Shaping a minibinder for a Bacillus YopX family protein

A tyrosine in a loop marks one side of the site studied here, on a YopX family protein from Bacillus. Beside it run strands that mix isoleucine and leucine with threonines and charged residues.

The target sequence, possibly a single domain of the protein, is: MTNLHYRVWDGEQMHYWDDEGISLTIKNDGSWFLWHYADGCVVSSGDKDAVLMWGTGVKDDEGKMIYPSDDIEYYIGTFTLLTHEREKIRLTKRIFISKGNHDIPLGYGENLKVIGNLYEKSNRINKEAAE

The starting design, a 91-residue minibinder, is: SKNKLSEENQKNLIKILIFNIELILSDDEAYFKEAKKALTFVHINFIDDANKEVLESFKEGYTKAYEKVKSEERKEFIKELLKKVEEVLAQ

The two are predicted to dock like this:
């Protein structure tokens, strides 16, 4: 059985396809509803800040599915003539989908890792620093 | 491509440029092959999102390297990369 890898941003928190108790309804007109068995409709396509995202099909090196709007990091090994050593240079990128194609950098860099996303802006507000 | 790369990414792109230009100028075929892989990867995945300062640095670095390399293969490689940078700058 093939799972439909999705996540839904509700304007405040992210919900993943494998979170306990959730399900997704998609109607023929393209509207959708995210349900939780205890709470009913959590969010829908009619909500202003709601975003439904489909997994890219690519996983990072730790097995985490990469979604549109994820921030990823990875390293390029670049040889330096000054020291005769390979320096690992960190790069980051926000992932997009354009015409069904993702722009995940593949085939050269190493240690590909999801480090965040556009919606879950942890550390953007110093709210946690007050504790 | 409208995403801005972080300031750290912008600095790291310049570092990648500098190191790999040195490899291209070394006349070593293994080093040239390494530089080709690294710079091709950067152009495919990052150059469209680089800020103007970084793009101008790439343009200057490739222009200078083009005049210094002796191999036609290396000249053609640098010329192709320079063309792409100029295209992004023109947008």
């Amino acid at each position: 059985m093939t799972n439909l890898h999705y996540r839904v941003w509700d304007g405040e928190q992210m919900h993943y396809w494998d979170d306990e108790g959730i399900s997704l309804t998609i109607k023929n007109d393209g509207s959708w509803f995210l349900w939780h068995y205890a709470d009913g409709c959590v969010v829908s396509s009619g909500d202003k800040d709601a975003v439904l995202m489909w997994g890219t099909g690519v996983k990072d090196d730790e097995g985490k599915m990469i979604y549109p709007s994820d921030d990823i990091e990875y390293y390029i090994g670049t040889f330096t003539l000054l020291t005769h050593e390979r320096e690992k240079i960190r790069l980051t990128k926000r992932i997009f989908i354009s015409k069904g194609n993702h722009d995940i950098p593949l085939g050269y860099g190493e240690n590909l890792k999801v480090i965040g996303n556009l919606y879950e802006k942890s550390n953007r507000i110093n709210k946690e620093a007050a504790e | 491509s409208k995403n801005k790369l972080s300031e750290e990414n912008q600095k790291n792109l310049i570092k990648i440029l500098i190191f790999n230009i040195e490899l291209i100028l070394s006349d070593d075929e293994a080093y040239f092959k390494e530089a080709k892989k690294a710079l091709t990867f950067v152009h495919i995945n990052f150059i469209d999102d680089a800020n103007k300062e970084v793009l101008e640095s790439f343009k200057e670095g490739y222009t200078k390297a083009y005049e210094k390399v002796k191999s036609e293969e290396r000249k053609e490689f640098i010329k192709e990369l320079l063309k792409k940078v100029e295209e992004v700058l023109a947008q």

The binder lays its first and second helices against this site. Below, residues numbered 74 or higher belong to the target, and lower numbers to the binder. All structures and binding outcomes here come from computer prediction, with none measured. Each trial mutates the best design so far and is compared with it.

What happens when N9→D and Y31→F are made together? N9, in the first helix, packs against target L91 and T92 and hydrogen bonds to T92, including its backbone; Y31, in the second, rests on F79 and L81. The pair is expected to help, and both mutations are carried forward. The new residues keep the same contacts, while binder F46 slips off Y74. Aspartate may accept hydrogen bonds more readily, and phenylalanine may suit its nonpolar partners, but neither can be credited separately.

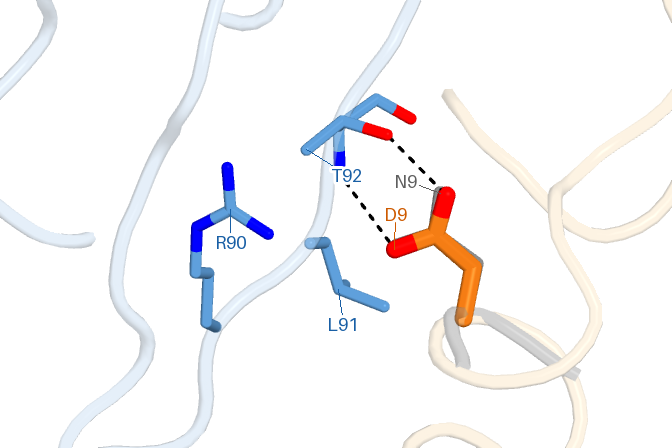
N9→D beside target R90, L91 and T92, with the old side chain gray, the new one orange and target residues blue. Only one of the repeated predictions is pictured each time, with dashes for its possible hydrogen bonds; a bond that most other predictions lack is treated as absent in the text.

How does E22→Q fare, given that this first-helix glutamate only grazes target L81? The ranking is about the same, and the mutation is not kept. Glutamine grazes L81 too, so charge here appears to matter little.

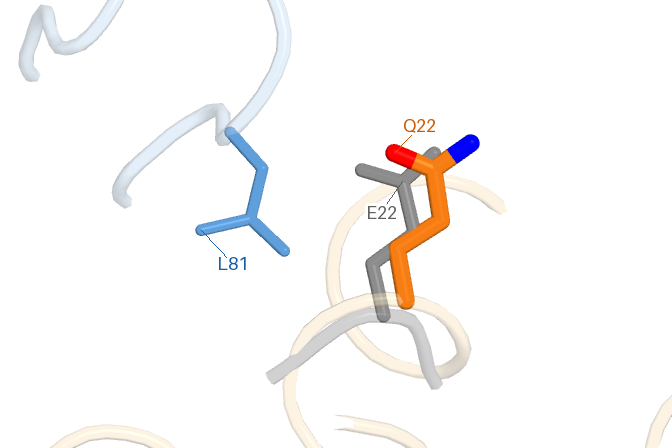
E22→Q near target L81.

What follows from L5→V with I16→D? L5, in a loop, brushes target T92, while I16, in the first helix, packs against I89 and L91. This design ranks far worse, and no reliable binding arrangement is predicted. A carboxylate pressed against hydrocarbon side chains is the likelier cause, since it gives up water without gaining a polar partner, though V5 may contribute.

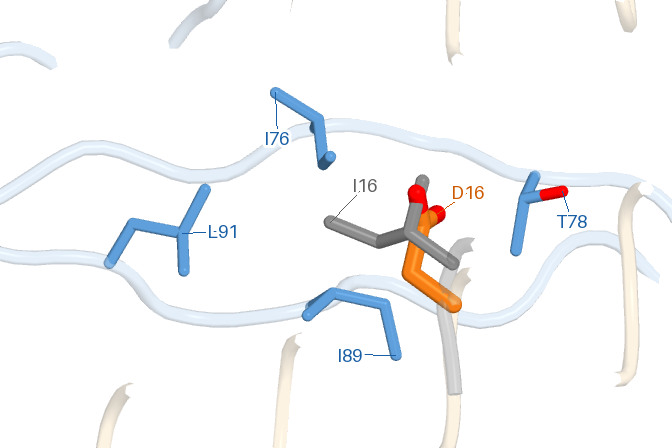
I16→D with target I76, T78, I89 and L91.

What does F19→M do, where the first helix sets a ring against target T78, T80, E87 and I89? It is expected to make little difference and is set aside. Methionine loses I89 but reaches the others, suggesting that the aromatic ring is dispensable.

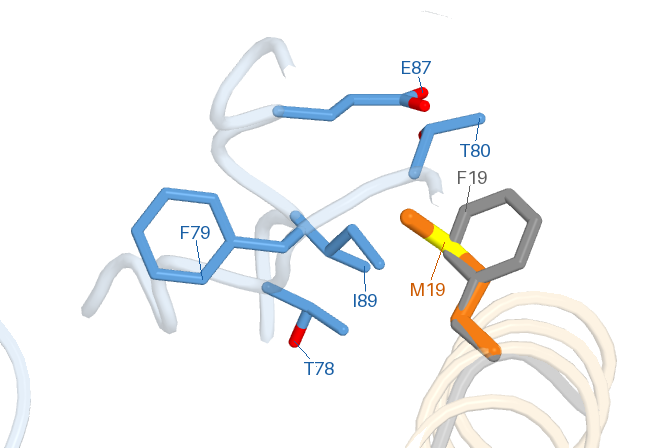
F19→M with target T78, T80, E87 and I89.

Now take K15→H with F41→M: where does the design land? K15 forms a salt bridge with target E87 and leans on I89; F41, in the second helix, sits among Y74, I76, P105 and Y108. It lands lower in the ranking. Histidine loses the salt bridge and only skims I89, methionine contacts just Y74 and G109, and binder A38 leaves Y108. Either the missing charge pair or the missing ring could explain this, despite new packing of I16 on I76 and F46 on Y74.

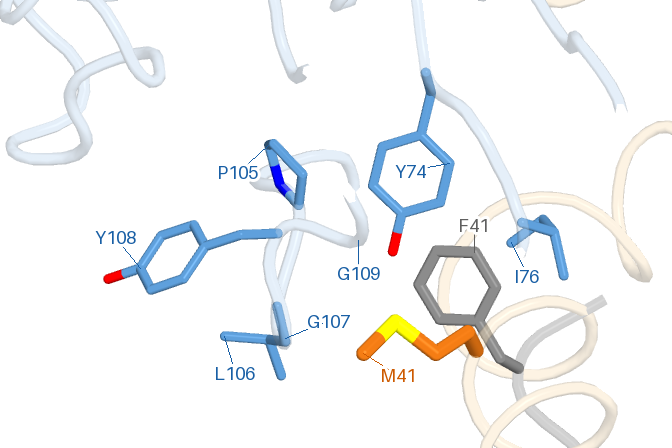
F41→M with target Y74, I76, P105, Y108 and G109.

How do N12→S and I16→G compare with the best design so far? N12 packs on target I89 and hydrogen bonds to the R90 backbone, one helical turn from I16 on I89 and L91. They are expected to hurt greatly, and the prediction finds no convincing placement for the binder. Serine may be too short for the backbone bond, while glycine removes the nonpolar side chain and tends to loosen helices. Their shares cannot be separated.

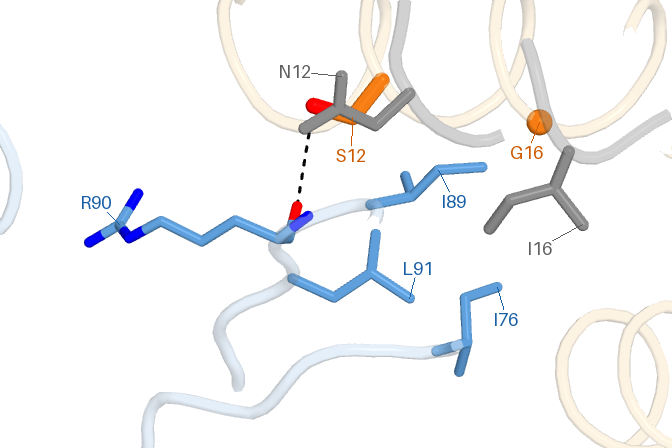
N12→S and I16→G with target I89, R90 and L91.

What is the effect of F46→E, at a second-helix position touching target L91, K93 and P105? The design ranks higher and becomes the best design so far. E46 hydrogen bonds to Y74 and packs against Y74 and L91. Nearby, binder F41 gains G109, and N45 bonds to K93 through its side chain instead of its backbone. Glutamate probably suits this partly polar spot because its carbons can cover leucine while its carboxylate meets the tyrosine hydroxyl.

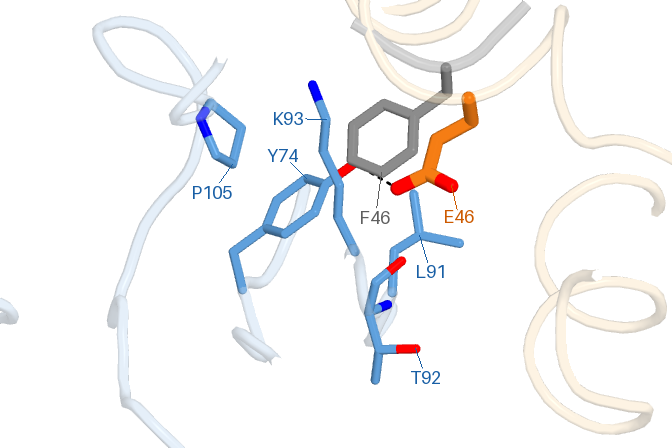
F46→E with target Y74, L91, K93 and P105.

What comes of F41→W, with F41 now lying against target Y74, I76, P105, Y108 and G109? The mutation is expected to hurt. Tryptophan keeps those partners and adds L106 and G107, but binder A38 loses Y108. The larger ring may wedge the helix away from the loop; touching more residues need not mean fitting them better.

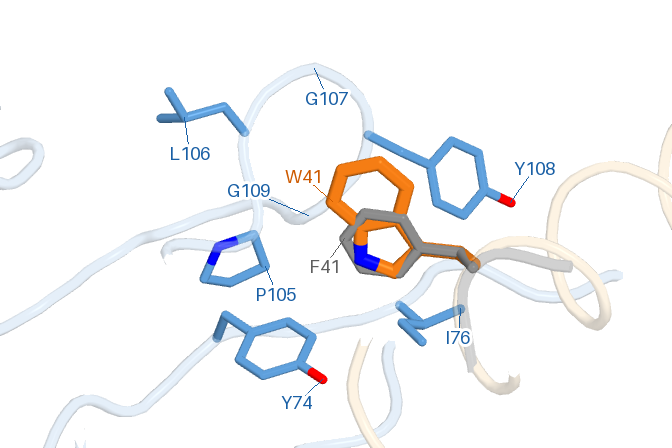
F41→W with target Y74, I76 and the loop from P105 to G109.

And F19→S, where F19 currently covers target T78, T80 and I89? The ranking hardly moves, so F19 stays. Serine makes only glancing contact with T78, F79 and T80, while binder E22 packs against L81 and hydrogen bonds to its backbone. That may compensate, or the ring may simply contribute little.

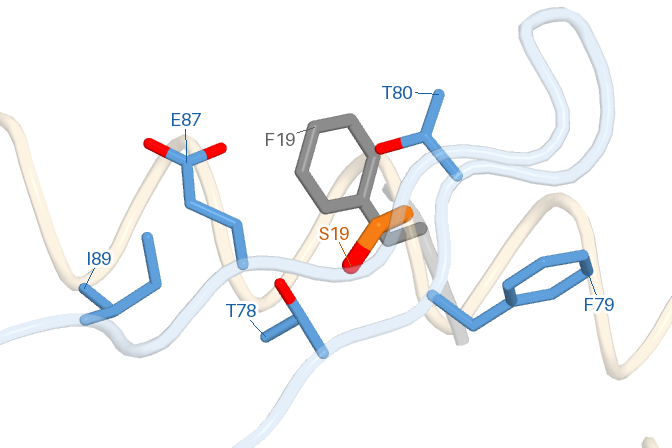
F19→S with target T78, F79, T80 and I89.

What if F19→S is combined with E22→Q, altering both the ring on target T78, T80 and I89 and the light touch on L81? The pair ranks about level and is not adopted. S19 hydrogen bonds to the F79 backbone, and Q22 merely brushes L81. The tolerance for serine therefore seems not to depend on glutamate at 22.

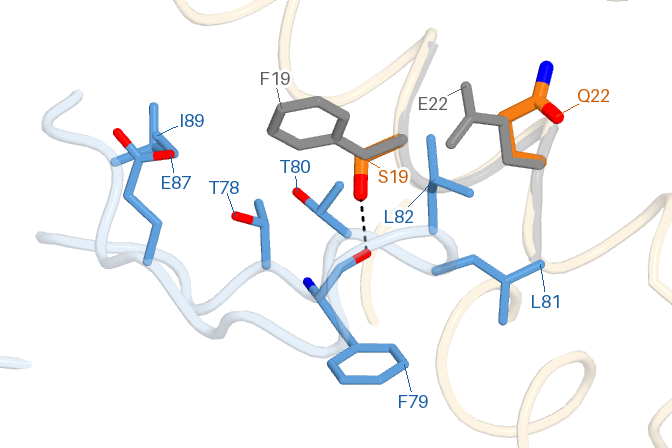
F19→S and E22→Q with target T78, F79, T80 and L81.

How about E22→Q with E67→K? E22 skims target L81, and E67, in the third helix, has no lasting target contact. No real change is expected, and neither is kept. Both new residues remain as peripheral as the old, which probably explains why their charges go unnoticed.

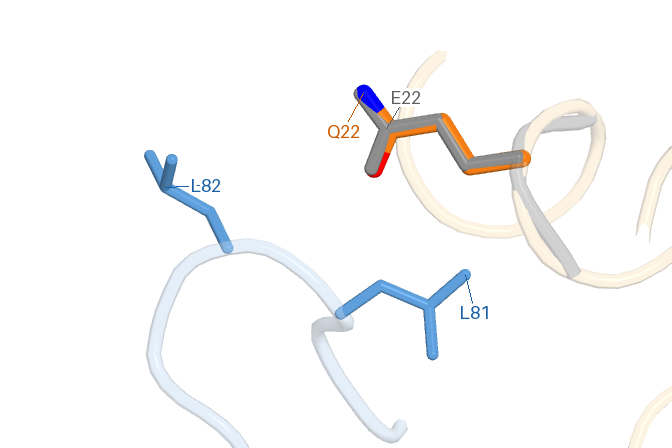
E22→Q near target L81 and L82.

What results from I16→F with A38→W? I16 lies on target I89 and L91, and A38, in the second helix, on Y108. The design ranks much lower. F16 trades L91 for I76, while W38 packs on I76, G77 and Y108 and hydrogen bonds to the G77 backbone. Binder K15 and F19 lose I89, and E46 loses its packing on Y74. The added bulk plausibly disturbs the seating of both helices, though either ring could be responsible.

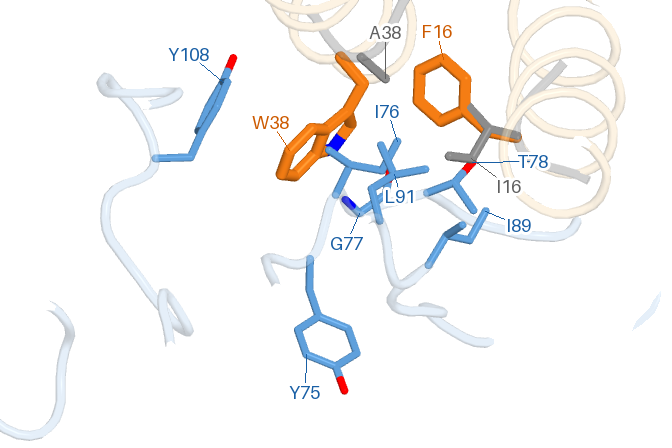
A38→W and I16→F with target I76, G77, I89, L91 and Y108.

Where do L23→Y and I44→R leave the design? L23, in the first helix, packs against target F79 and L81; I44, in the second, makes no steady contact. They leave it ranked worse. Y23 retains the packing and hydrogen bonds to the F79 backbone, binder E34 gains a hydrogen bond to Y108, and R44 stays clear of the target. These contacts do not explain the drop.

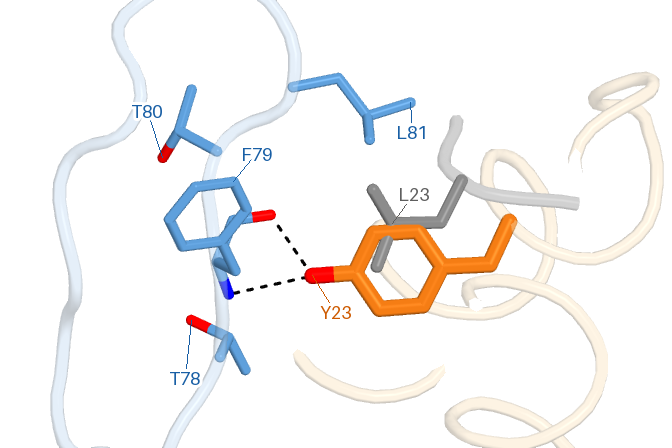
L23→Y with target T78, F79, T80 and L81.

How does E22→Q alone behave now that E46 is present, with E22 still just grazing target L81? It again ranks about the same and is left out. Q22 brushes L81 and L82, consistent with an undemanding position at the rim.

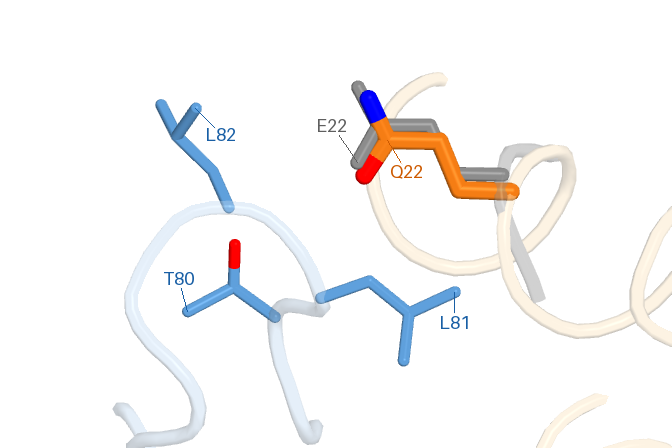
E22→Q with target T80, L81 and L82.

What do F31→D and E46→L bring? F31 rests on target F79 and L81, while E46 hydrogen bonds to Y74 and packs on Y74 and L91. Together they are expected to hurt badly. D31 only skims L81, L46 scarcely reaches its partners, and binder L13 and I16 both lose L91. Removing nonpolar cover at one end of the second helix and a hydrogen bond at the other likely loosens the whole interface.

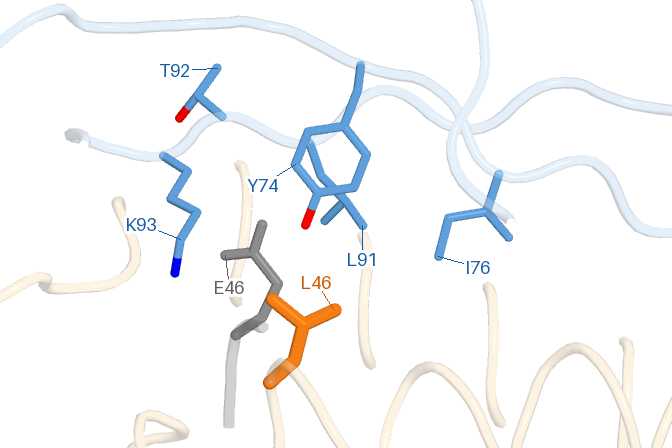
E46→L with target Y74, L91 and K93.

What about I16→P with E46→K, replacing the isoleucine on target I89 and L91 and the glutamate on Y74 and L91? The design ranks far lower, with no dependable complex predicted. Proline lacks the backbone NH that a helix needs, and lysine brings positive charge near target K93. Either could be damaging.

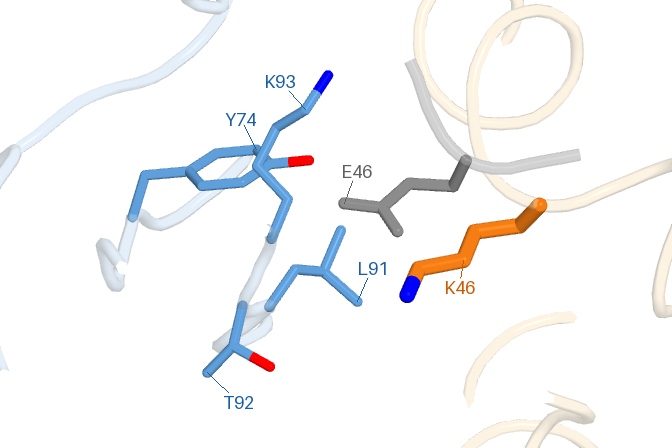
E46→K with target Y74, L91 and K93.

What does D27→G change, in a binder loop with no sustained target contact? The ranking is essentially unchanged, and D27 remains. Glycine also stays off the target, and the loop apparently accommodates its flexibility.

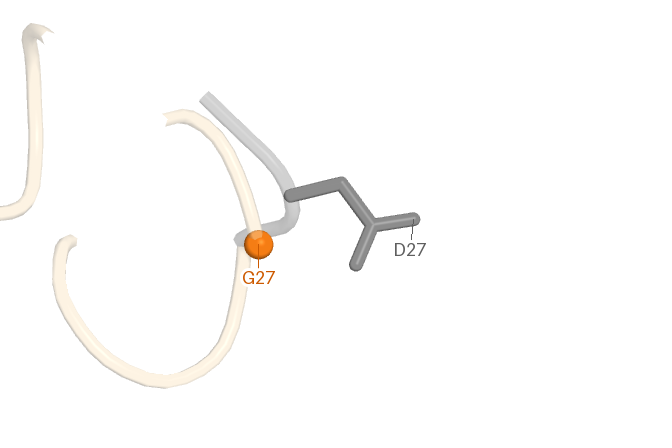
D27→G, with no target residue close enough to be drawn.

How does V42→F turn out, given that this second-helix valine lightly touches target I76 and L91? It ranks worse. The binder shifts position, and F42 only grazes I76. Binder K37 and A38 leave Y108, and F41 leaves Y74, although salt bridges form from E46 to K93 and D49 to K99. The ring probably lacks room, and the new charge pairs do not appear to repay the lost packing.

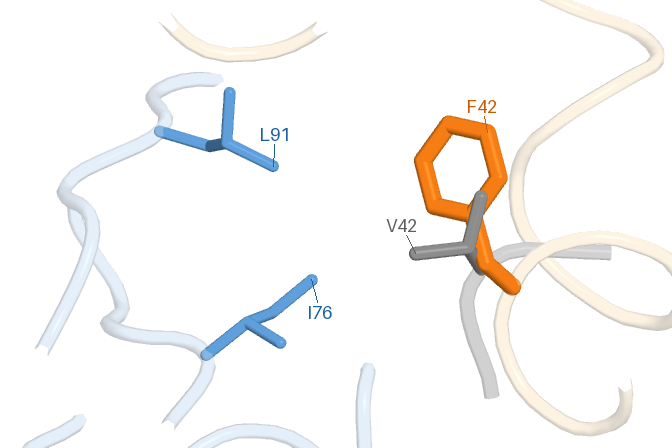
V42→F with target I76 and L91.

What is the outcome of D9→E with F31→W? D9 packs on target L91 and T92 and hydrogen bonds to T92; F31 covers F79 and L81. The pair is expected to hurt. E9 keeps the T92 bonds but loses L91, and W31 keeps its partners. Binder E8 loses its salt bridge with R90, and L23 leaves F79. Each larger side chain may displace a neighbor, but the trial cannot apportion the effect.

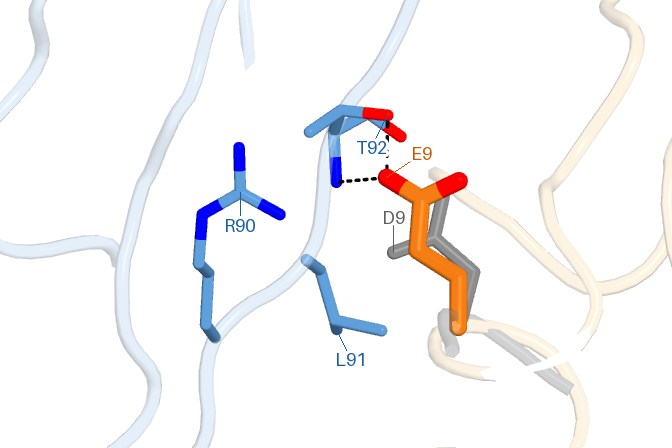
D9→E with target R90, L91 and T92.

The best design overall carries N9→D, Y31→F and F46→E. It ranks better than the start and has a confidently predicted interface.

Its sequence is: SKNKLSEEDQKNLIKILIFNIELILSDDEAFFKEAKKALTFVHINEIDDANKEVLESFKEGYTKAYEKVKSEERKEFIKELLKKVEEVLAQ

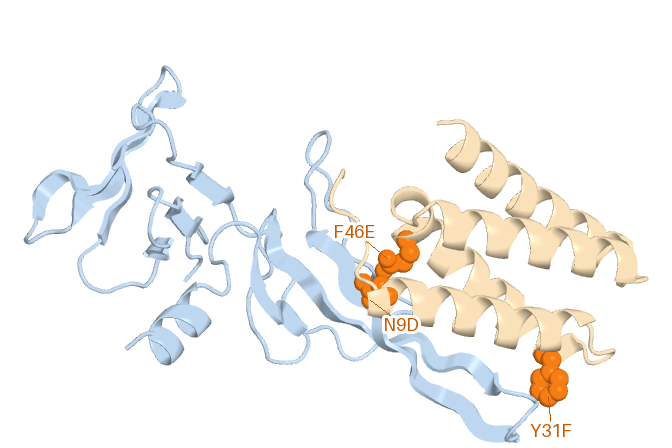
The final complex, with the target pale blue, the binder pale orange and side chains that differ from the start as orange spheres.

For this target, the predictions favor closely fitted nonpolar packing bordered by polar contacts. In the first helix, binder L13 and I16 cover target L91, and I16 also meets I89. Every replacement of I16 ranks far worse, though always alongside another mutation, so isoleucine is the cautious choice. Around it, D9 and N12 hydrogen bond to the target strand, and E8 and K15 pair with R90 and E87. Binder L23 and F31 supply nonpolar cover for target F79 and L81.

In the second helix, the predictions favor phenylalanine at 41 against target Y74, I76, P105 and Y108, flanked by small residues at 38 and 42. Glutamate at 46, bonding to Y74, is the one improvement isolated by a single mutation. Positions 19, 22, 27 and 67 tolerate the replacements tried. The predictions argue against extra bulk at 41 or 42 and, less directly, against bulk at 38, charge on the nonpolar patches, and glycine or proline at 16.